# Designing a minibinder for Actinoplanes regularis nitroreductase

Target sequence: MDVYNAVWTRQSIRRFTDRPVPREVFERVLTAAANAPSGSNLQPWNVYVVSGDLLTKLKNTVAGRVAAGDSGDDREFANLPPEVRSPYLERMAALGEGLYGSQGVARGDVAGRARIRARNWNCFGAGTALFCYLDRDMPKPRWADVGIYLQTVMLLLRAEGLHSCTQEIWGEYHLSVAEVTAPQPERMLFCGMSIGFADPTVTHPRIRRAPLSETVTFLD

Starting binder: SINLKKIKNSKDGKKFIKVFKKGYRKAMRGDDSAEKLFKKAKKLFESVGQDPDLMPLLLVFADDPNF

Folding the sequences together gives this model.
Amino acid sequence: MDVYNAVWTRQSIRRFTDRPVPREVFERVLTAAANAPSGSNLQPWNVYVVSGDLLTKLKNTVAGRVAAGDSGDDREFANLPPEVRSPYLERMAALGEGLYGSQGVARGDVAGRARIRARNWNCFGAGTALFCYLDRDMPKPRWADVGIYLQTVMLLLRAEGLHSCTQEIWGEYHLSVAEVTAPQPERMLFCGMSIGFADPTVTHPRIRRAPLSETVTFLD
Amino acid sequence: SINLKKIKNSKDGKKFIKVFKKGYRKAMRGDDSAEKLFKKAKKLFESVGQDPDLMPLLLVFADDPNF
């Protein structure tokens, strides 16, 4: 698969089959992904690939906390600005209409949207999840390095016929994740990523992108 | 715009957040009483000058440390 096809076909898949992904695929992908650039070559990403019984245990632990009405863990960082204004408000609203509307959940059905959001804790049916950490004292450019690394992983997964979905929402239960990953104490969970084979029996709607002129300005 | 700081700066806005978060937790566990809480939250959201049609978007803030 060439780079453009990997980019064009990569999307956040939220329904996976139970087909297992061999460990050698992850070894190949993650070896190649180490070529992602980073400032001063710091390579600030720390990755834990969780599958099998251990992932099932994590899913069951979080499902139990949710069933008990648990408020989750205190998140270590916010995922959105405290004010969401144009054009971000409109883009967020359009994403919600595409995601929930495709599943027959009306805009005003907040409870229905919350139930669909809860599917994150089952990794959308995936048998493998990747959890990425960085040291809490890393400055903003090193957070961007982690993003570059994760996108490199996602494109390489496409070259292997796999799909993924990044999941920042695992921050709501980051202590339950840490019981499984046992990270060094200075490390903070950046996000999770569900990985697997897309379910071919469902429609995976493409998410609209802003026109080029809204994000790119050519100056001569 | 959706502005968490402005919502939090009023008595009804603080009450909205409490009711909305409770509804969220009940909905995630499949508790049908969540619908009644979201109906109450919608009235509170409107009372602080917010567009009630924007309330479903606040699900992304349900676990936000500033919410």

All structures and outcomes here are computed predictions, and none has been measured in an experiment.

## Leu4→Gln/Asp53→Tyr/Phe61→Ile

The binder's Leu4 lies against the target's Pro82. In binder helix 4, Asp53 hydrogen-bonds through its backbone to the target's Arg107, and Phe61 covers the target's Leu80 and Val84.

With these swaps in place, the candidate is predicted to underperform the starting design. Gln4 and Tyr53 add contacts, but Ile61 no longer reaches Val84. That loss of hydrophobic cover may outweigh the gains.

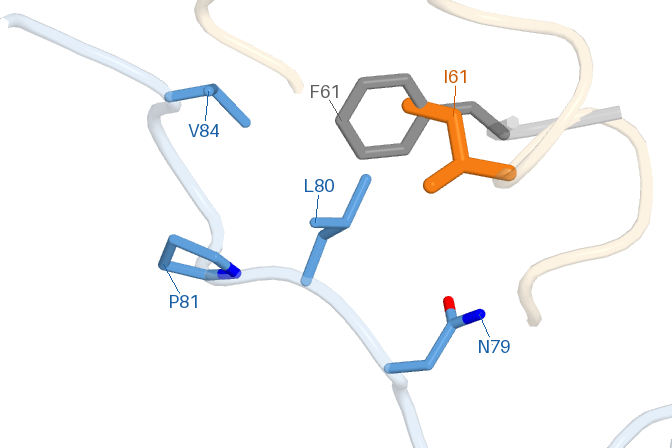
Phe61→Ile, with the old side chain gray, the new one orange, and the target's Leu80, Pro81 and Val84 blue. Each close-up shows one of several predicted models, with close polar atoms joined by dashes; a bond that most other predictions lack is treated as absent in the text.

## Leu4→Lys/Ala27→Glu/Met55→Glu

Binder Leu4 meets the target's Pro82, Ala27 in helix 2 touches the target's Ala111, and Met55 in helix 4 grazes its Val110.

These swaps modify the binder, and its predicted affinity falls sharply. No reliable bound arrangement emerges. All three put charges beside nonpolar target residues, where shedding water is probably costly.

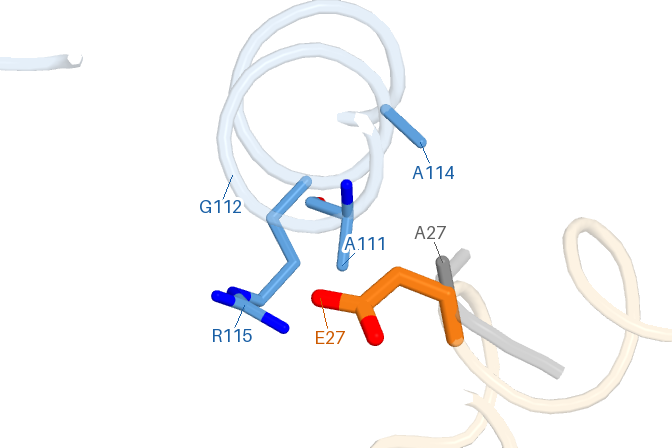
Ala27→Glu laid onto the earlier design's pose, near the target's Ala111, Ala114 and Arg115.

## Asn3→Glu/Arg29→Glu/Met55→Ser

Binder Asn3 hydrogen-bonds to the target's Glu83. Arg29, in helix 2, lies across the target's Val66, Ala67 and Gly69, while Met55 skims its Val110.

If these swaps are introduced, the predicted verdict is severe impairment. The binder cannot be placed with confidence. Repulsion between Glu3 and Glu83 is one possible cause.

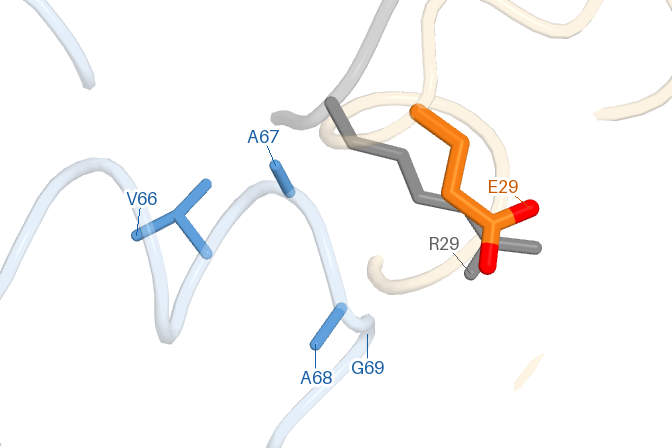
Arg29→Glu laid onto the earlier design's pose, beside the target's Val66, Ala67 and Gly69.

## Ser1→Asn/Phe38→Ile/Leu57→Tyr

Binder Ser1 hydrogen-bonds to the target's Glu83. Phe38, in helix 3, covers the target's Val110 and Ala111, and Leu57, in helix 4, rests on its Met92 and Ala93.

Incorporating these swaps is expected to reduce affinity greatly, and the modelled position is unreliable. Ile38 may underfill one patch while Tyr57 crowds the other.

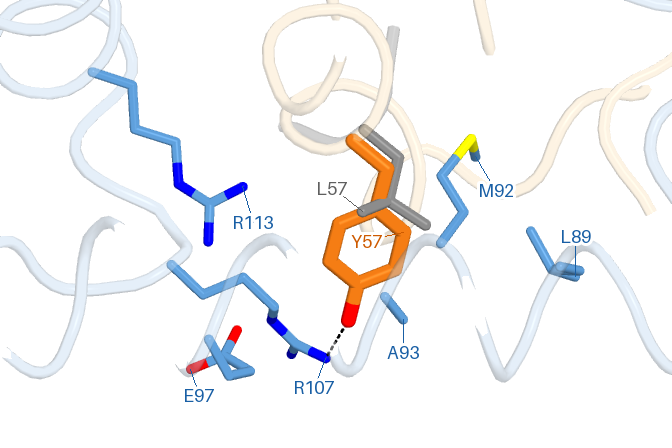
Leu57→Tyr near the target's Leu89, Met92 and Ala93.

## Ser1→Asp/Leu54→Ala/Asn66→Trp

Binder Ser1 again starts out bonded to the target's Glu83. Leu54 in helix 4 brushes the target's Arg107, and Asn66 in the tail brushes its Ala78.

With these swaps, the binder appears in the model to trail the starting design. It shifts, and Trp66 finds a new patch including the target's Leu150 and Phe190. Asp1, however, trades the hydrogen bond for a like charge beside Glu83, a plausible penalty.

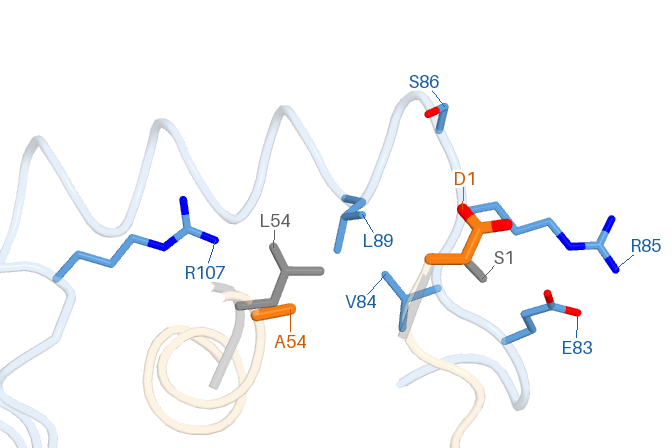
Ser1→Asp and Leu54→Ala, with the target's Glu83, Arg85, Leu89 and Arg107.

## Arg29→Lys/Val60→Glu

Binder Arg29 spans the target's Val66, Ala67 and Gly69, and Val60 in helix 4 touches the target's Leu80.

The binder takes both swaps, and its computed affinity falls, so the starting design stays. Lys29 keeps only Ala67, while Glu60 leaves Leu80 for a salt bridge with the target's Arg117. The bridge may not repay the lost packing.

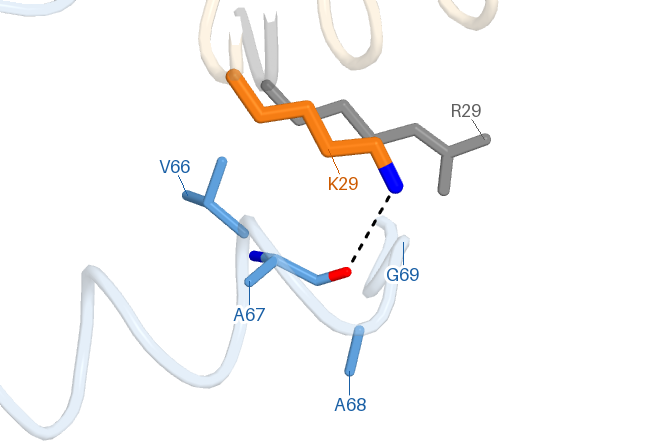
Arg29→Lys beside the target's Val66, Ala67 and Gly69.

## Arg29→Ala/Val60→Asp/Phe61→Tyr

This candidate changes binder Arg29, by the target's Val66 and Ala67, along with Val60 and Phe61, which share the target's Leu80. Phe61 also reaches Val84.

If all three are introduced, the predicted verdict is improvement, making this the best design so far. Ala29 still touches Ala67. Asp60 forms a salt bridge with the target's Arg117 and contacts its Met92, while Tyr61 keeps the ring's contacts and hydrogen-bonds to the target's Pro81 backbone. Adding polar bonds while retaining the ring may help, though no swap is isolated.

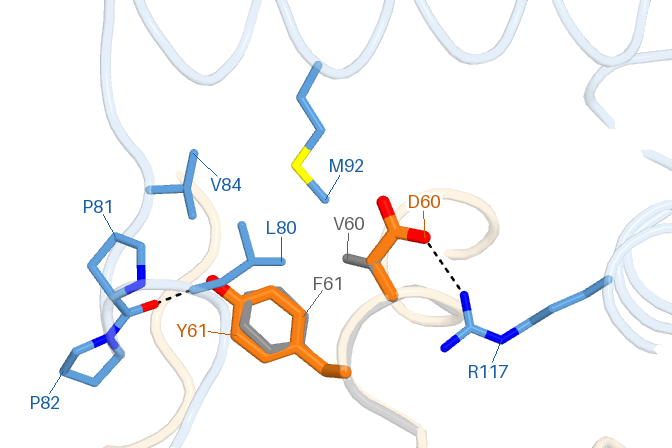
Phe61→Tyr and Val60→Asp among the target's Leu80, Pro81, Val84, Met92 and Arg117.

## Met28→Val/Tyr61→Leu/Asp63→Asn

Binder Met28, in helix 2, touches the target's Ala118, and Tyr61 covers its Leu80 and Val84. Asp63, in the tail, forms salt bridges with the target's Arg75 and Arg117.

Incorporating these swaps is predicted to reduce affinity. Val28 adds the target's Val66, but the binder shifts, Leu61 moves to another patch, and neutral Asn63 loses the bridges. Removing the ring and the charge together probably unseats this end.

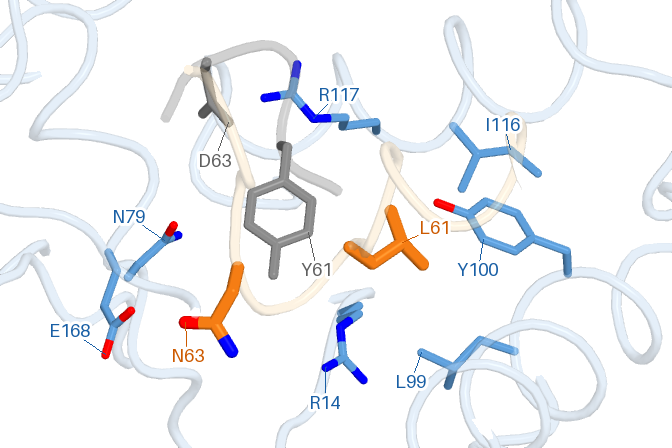
Tyr61→Leu and Asp63→Asn, with the old binder laid onto the new pose near the target's Asn79, Leu99, Ile116 and Arg117.

## Arg25→Gln/Asp64→Arg

Binder Arg25, in helix 2, leans on the target's Ser71, and Asp64 in the tail touches its Ala78.

With both swaps in place, the candidate is predicted to underperform the best design so far. Gln25 keeps Ser71, and Arg64 gains a salt bridge to the target's Glu172 plus hydrogen bonds. Yet binder Asp60 loses its bridge and Tyr61 its hydrogen bond, suggesting that the new contacts come at the neighbors' expense.

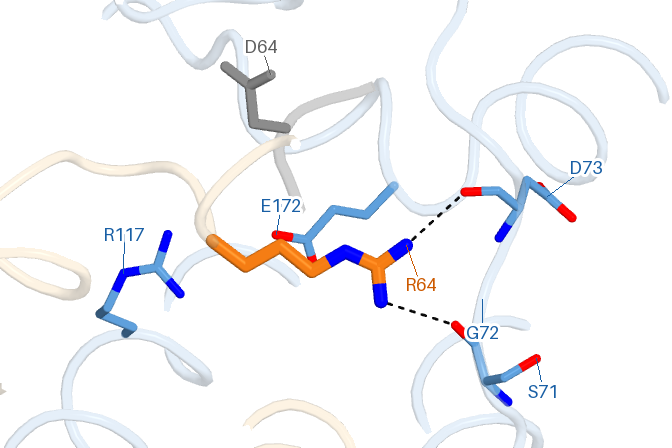
Asp64→Arg, with the old binder laid onto the new pose near the target's Ser71, Asp73 and Glu172.

## Ala29→Val/Phe38→Leu

Binder Ala29 touches the target's Ala67, and Phe38 covers its Val110 and Ala111.

These swaps alter the binder, and its modelled affinity drops. Val29 moves to the target's Val66, and Leu38 keeps the same partners, but binder Phe20 loses Val110. The smaller leucine may support this hydrophobic cluster less well.

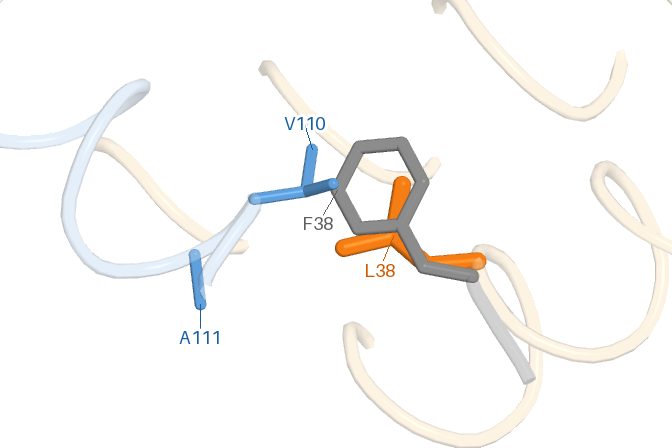
Phe38→Leu against the target's Val110 and Ala111.

## Ile2→Asp/Asp64→Val

Binder Ile2 pairs its backbone with the target's Val84 and rests its side chain on the target's Leu89. Asp64 sits by the target's Ala78.

If these swaps are made, the predicted verdict is heavy impairment, with no dependable placement of the binder. Aspartate seems a poor partner for greasy Leu89, although Val64 could contribute too.

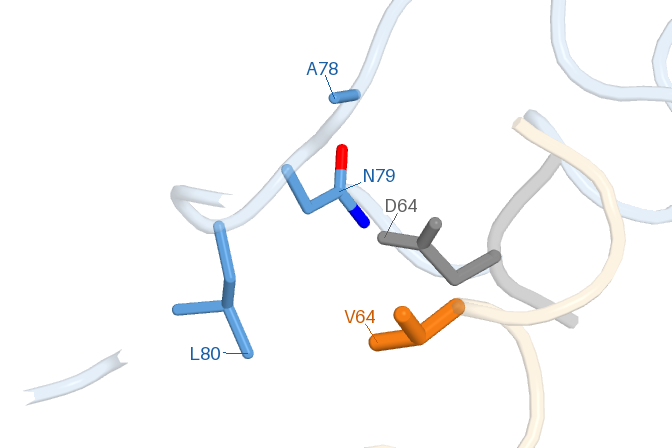
Asp64→Val near the target's Ala78, Asn79 and Leu80.

## Ile2→Asn/Met28→Tyr/Tyr61→Leu

On the target, the binder's Ile2 contacts Leu89, its Met28 contacts Ala118, and its Tyr61 covers Leu80 and Val84.

Incorporating these swaps is expected to cut affinity steeply. No trustworthy complex emerges. A polar residue at position 2, extra bulk at 28 and a missing ring at 61 are all suspects.

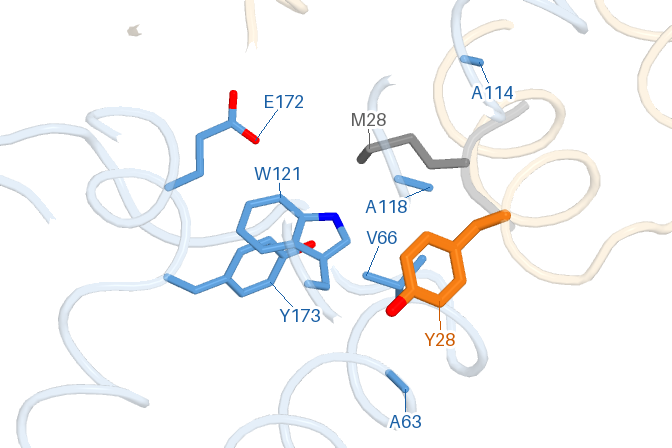
Met28→Tyr among the target's Val66, Ala114, Ala118 and Trp121.

## Ile2→Arg/Met28→Phe

Binder Ile2, by the target's Val84 and Leu89, and Met28, by its Ala118, change while Tyr61 stays.

With this pair in place, the binder is predicted to fall far behind the best design so far, and its position is uncertain. Arg2 brings charge to a nonpolar contact, and Phe28 may be too large for its niche.

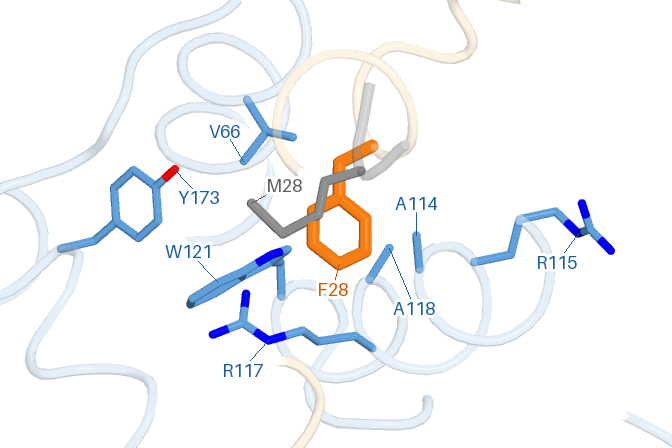
Met28→Phe among the target's Val66, Ala114, Ala118 and Trp121.

## Ile2→Leu/Met28→Val/Asp60→Pro

Binder Ile2 meets the target's Val84 and Leu89, and Met28 its Ala118. Asp60 touches the target's Met92 and pairs with its Arg117.

The binder takes these swaps, and its predicted affinity rises, giving a new best design so far. Leu2 keeps the backbone pairing, Val28 nestles among the target's Val66, Ala114, Ala118 and Trp121, and Pro60 touches its Leu80. Binder positions 60 and 63 both lose their bridges to Arg117, so close nonpolar fit seems to matter more. Val28 also appeared in a weaker candidate and cannot take sole credit.

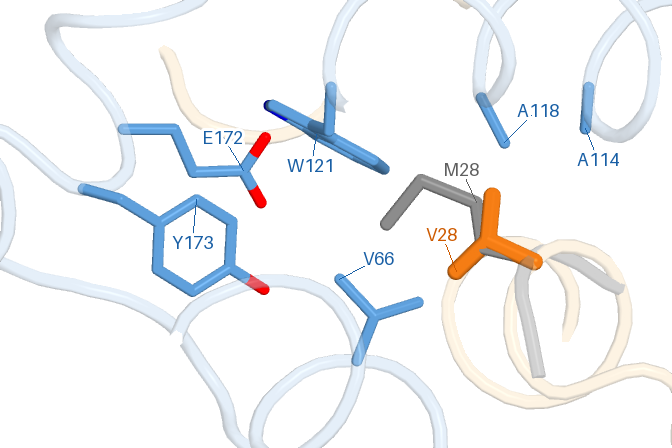
Met28→Val among the target's Val66, Ala114, Ala118 and Trp121.

## Glu35→Phe/Tyr61→Phe/Pro65→Asp

Binder Glu35, in helix 3, forms a salt bridge with the target's Arg115. Tyr61 covers the target's Leu80 and Val84, and Pro65 in the tail lies against its Arg75, Phe77 and Ala78.

If these swaps are introduced, the predicted verdict is major impairment. The binder shifts: Phe35 only grazes the target's Ala111, Phe61 keeps just Leu80, and Asp65 makes no lasting contact. Losing both the bridge and the proline's packing is a likely cause.

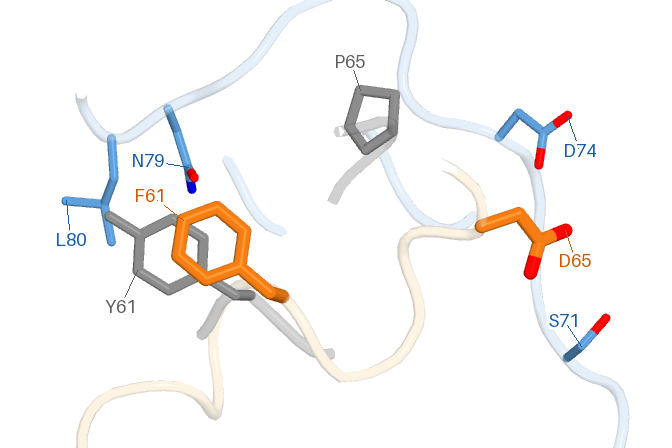
Pro65→Asp and Tyr61→Phe, with the old binder laid onto the new pose near the target's Ser71, Asp74, Asn79 and Leu80.

## Val48→Ala/Tyr61→Phe

Binder Val48, in helix 3, has no persistent target contact. Tyr61 covers the target's Leu80 and Val84 and hydrogen-bonds to its Pro81 backbone.

Incorporating both swaps is predicted to boost affinity, and this becomes the best design so far. Ala48 stays off the interface, and Phe61 keeps Leu80 and Val84. The contacts don't explain the gain, but the hydroxyl appears dispensable, and Phe61 alone is unlikely to explain the previous candidate's drop.

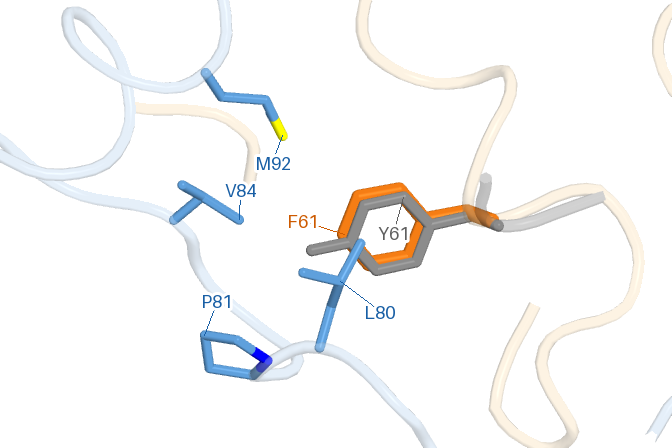
Tyr61→Phe beside the target's Leu80, Pro81, Val84 and Met92.

## Leu57→Gln/Leu59→Ile

In binder helix 4, Leu57 rests on the target's Leu89, Met92 and Ala93, and Leu59 on its Arg113, Ala114 and Arg117.

With these swaps in place, the candidate is predicted to underperform the best design so far. Ile59 adds the target's Val110, but Gln57 loses Leu89, and binder Tyr24 loses its hydrogen bond to the target's Glu172. A polar amide probably suits the patch around Met92 less well than leucine.

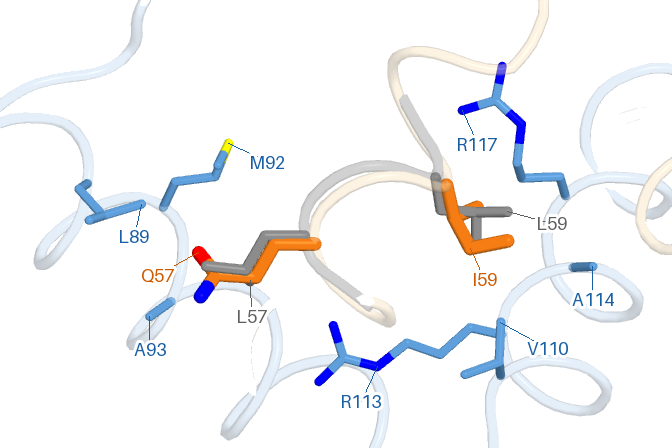
Leu59→Ile and Leu57→Gln, with the target's Leu89, Met92, Val110, Ala114 and Arg117.

## The final design

The overall best is the Val48→Ala/Tyr61→Phe candidate. It differs from the start by Ile2→Leu/Met28→Val/Arg29→Ala/Val48→Ala/Val60→Pro and is predicted to bind far better, with a confidently modelled interface.

Final binder: SLNLKKIKNSKDGKKFIKVFKKGYRKAVAGDDSAEKLFKKAKKLFESAGQDPDLMPLLLPFADDPNF

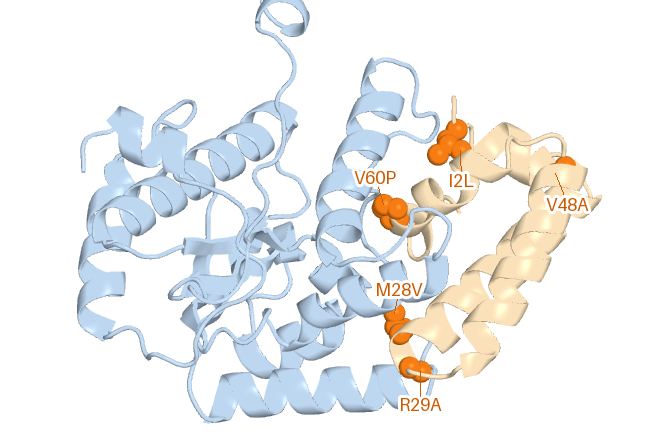
The final complex, with the target pale blue, the binder pale orange, and side chains that differ from the start as orange spheres.

## What this target wants

The predictions favor close nonpolar packing, though swaps came in groups and each preference is an inference. At the binder's N-terminus, they favor backbone pairing with the target's Pro82 and Val84, neutral hydrogen-bonding residues at 1 and 3 for its Glu83, and leucine or isoleucine at 2 for its Leu89.

In binder helices 2 and 3, they favor alanine at 27 and 29, compact valine at 28 by the target's Trp121, and Phe20 and Phe38 over its Val110. In helix 4, they favor leucines at 57 and 59, proline at 60, and an aromatic ring at 61 spanning the target's Leu80 and Val84, followed by Pro65 in the tail. The best design also keeps binder Tyr24, Glu35 and Asp63 paired with the target's Glu172, Arg115 and Arg75, respectively.

The predictions disfavor polar or charged side chains at binder position 2, acids beside the target's Glu83, large rings at binder position 28, and aliphatic replacements for the rings at 38 and 61. They also caution against adding a salt bridge that displaces existing contacts.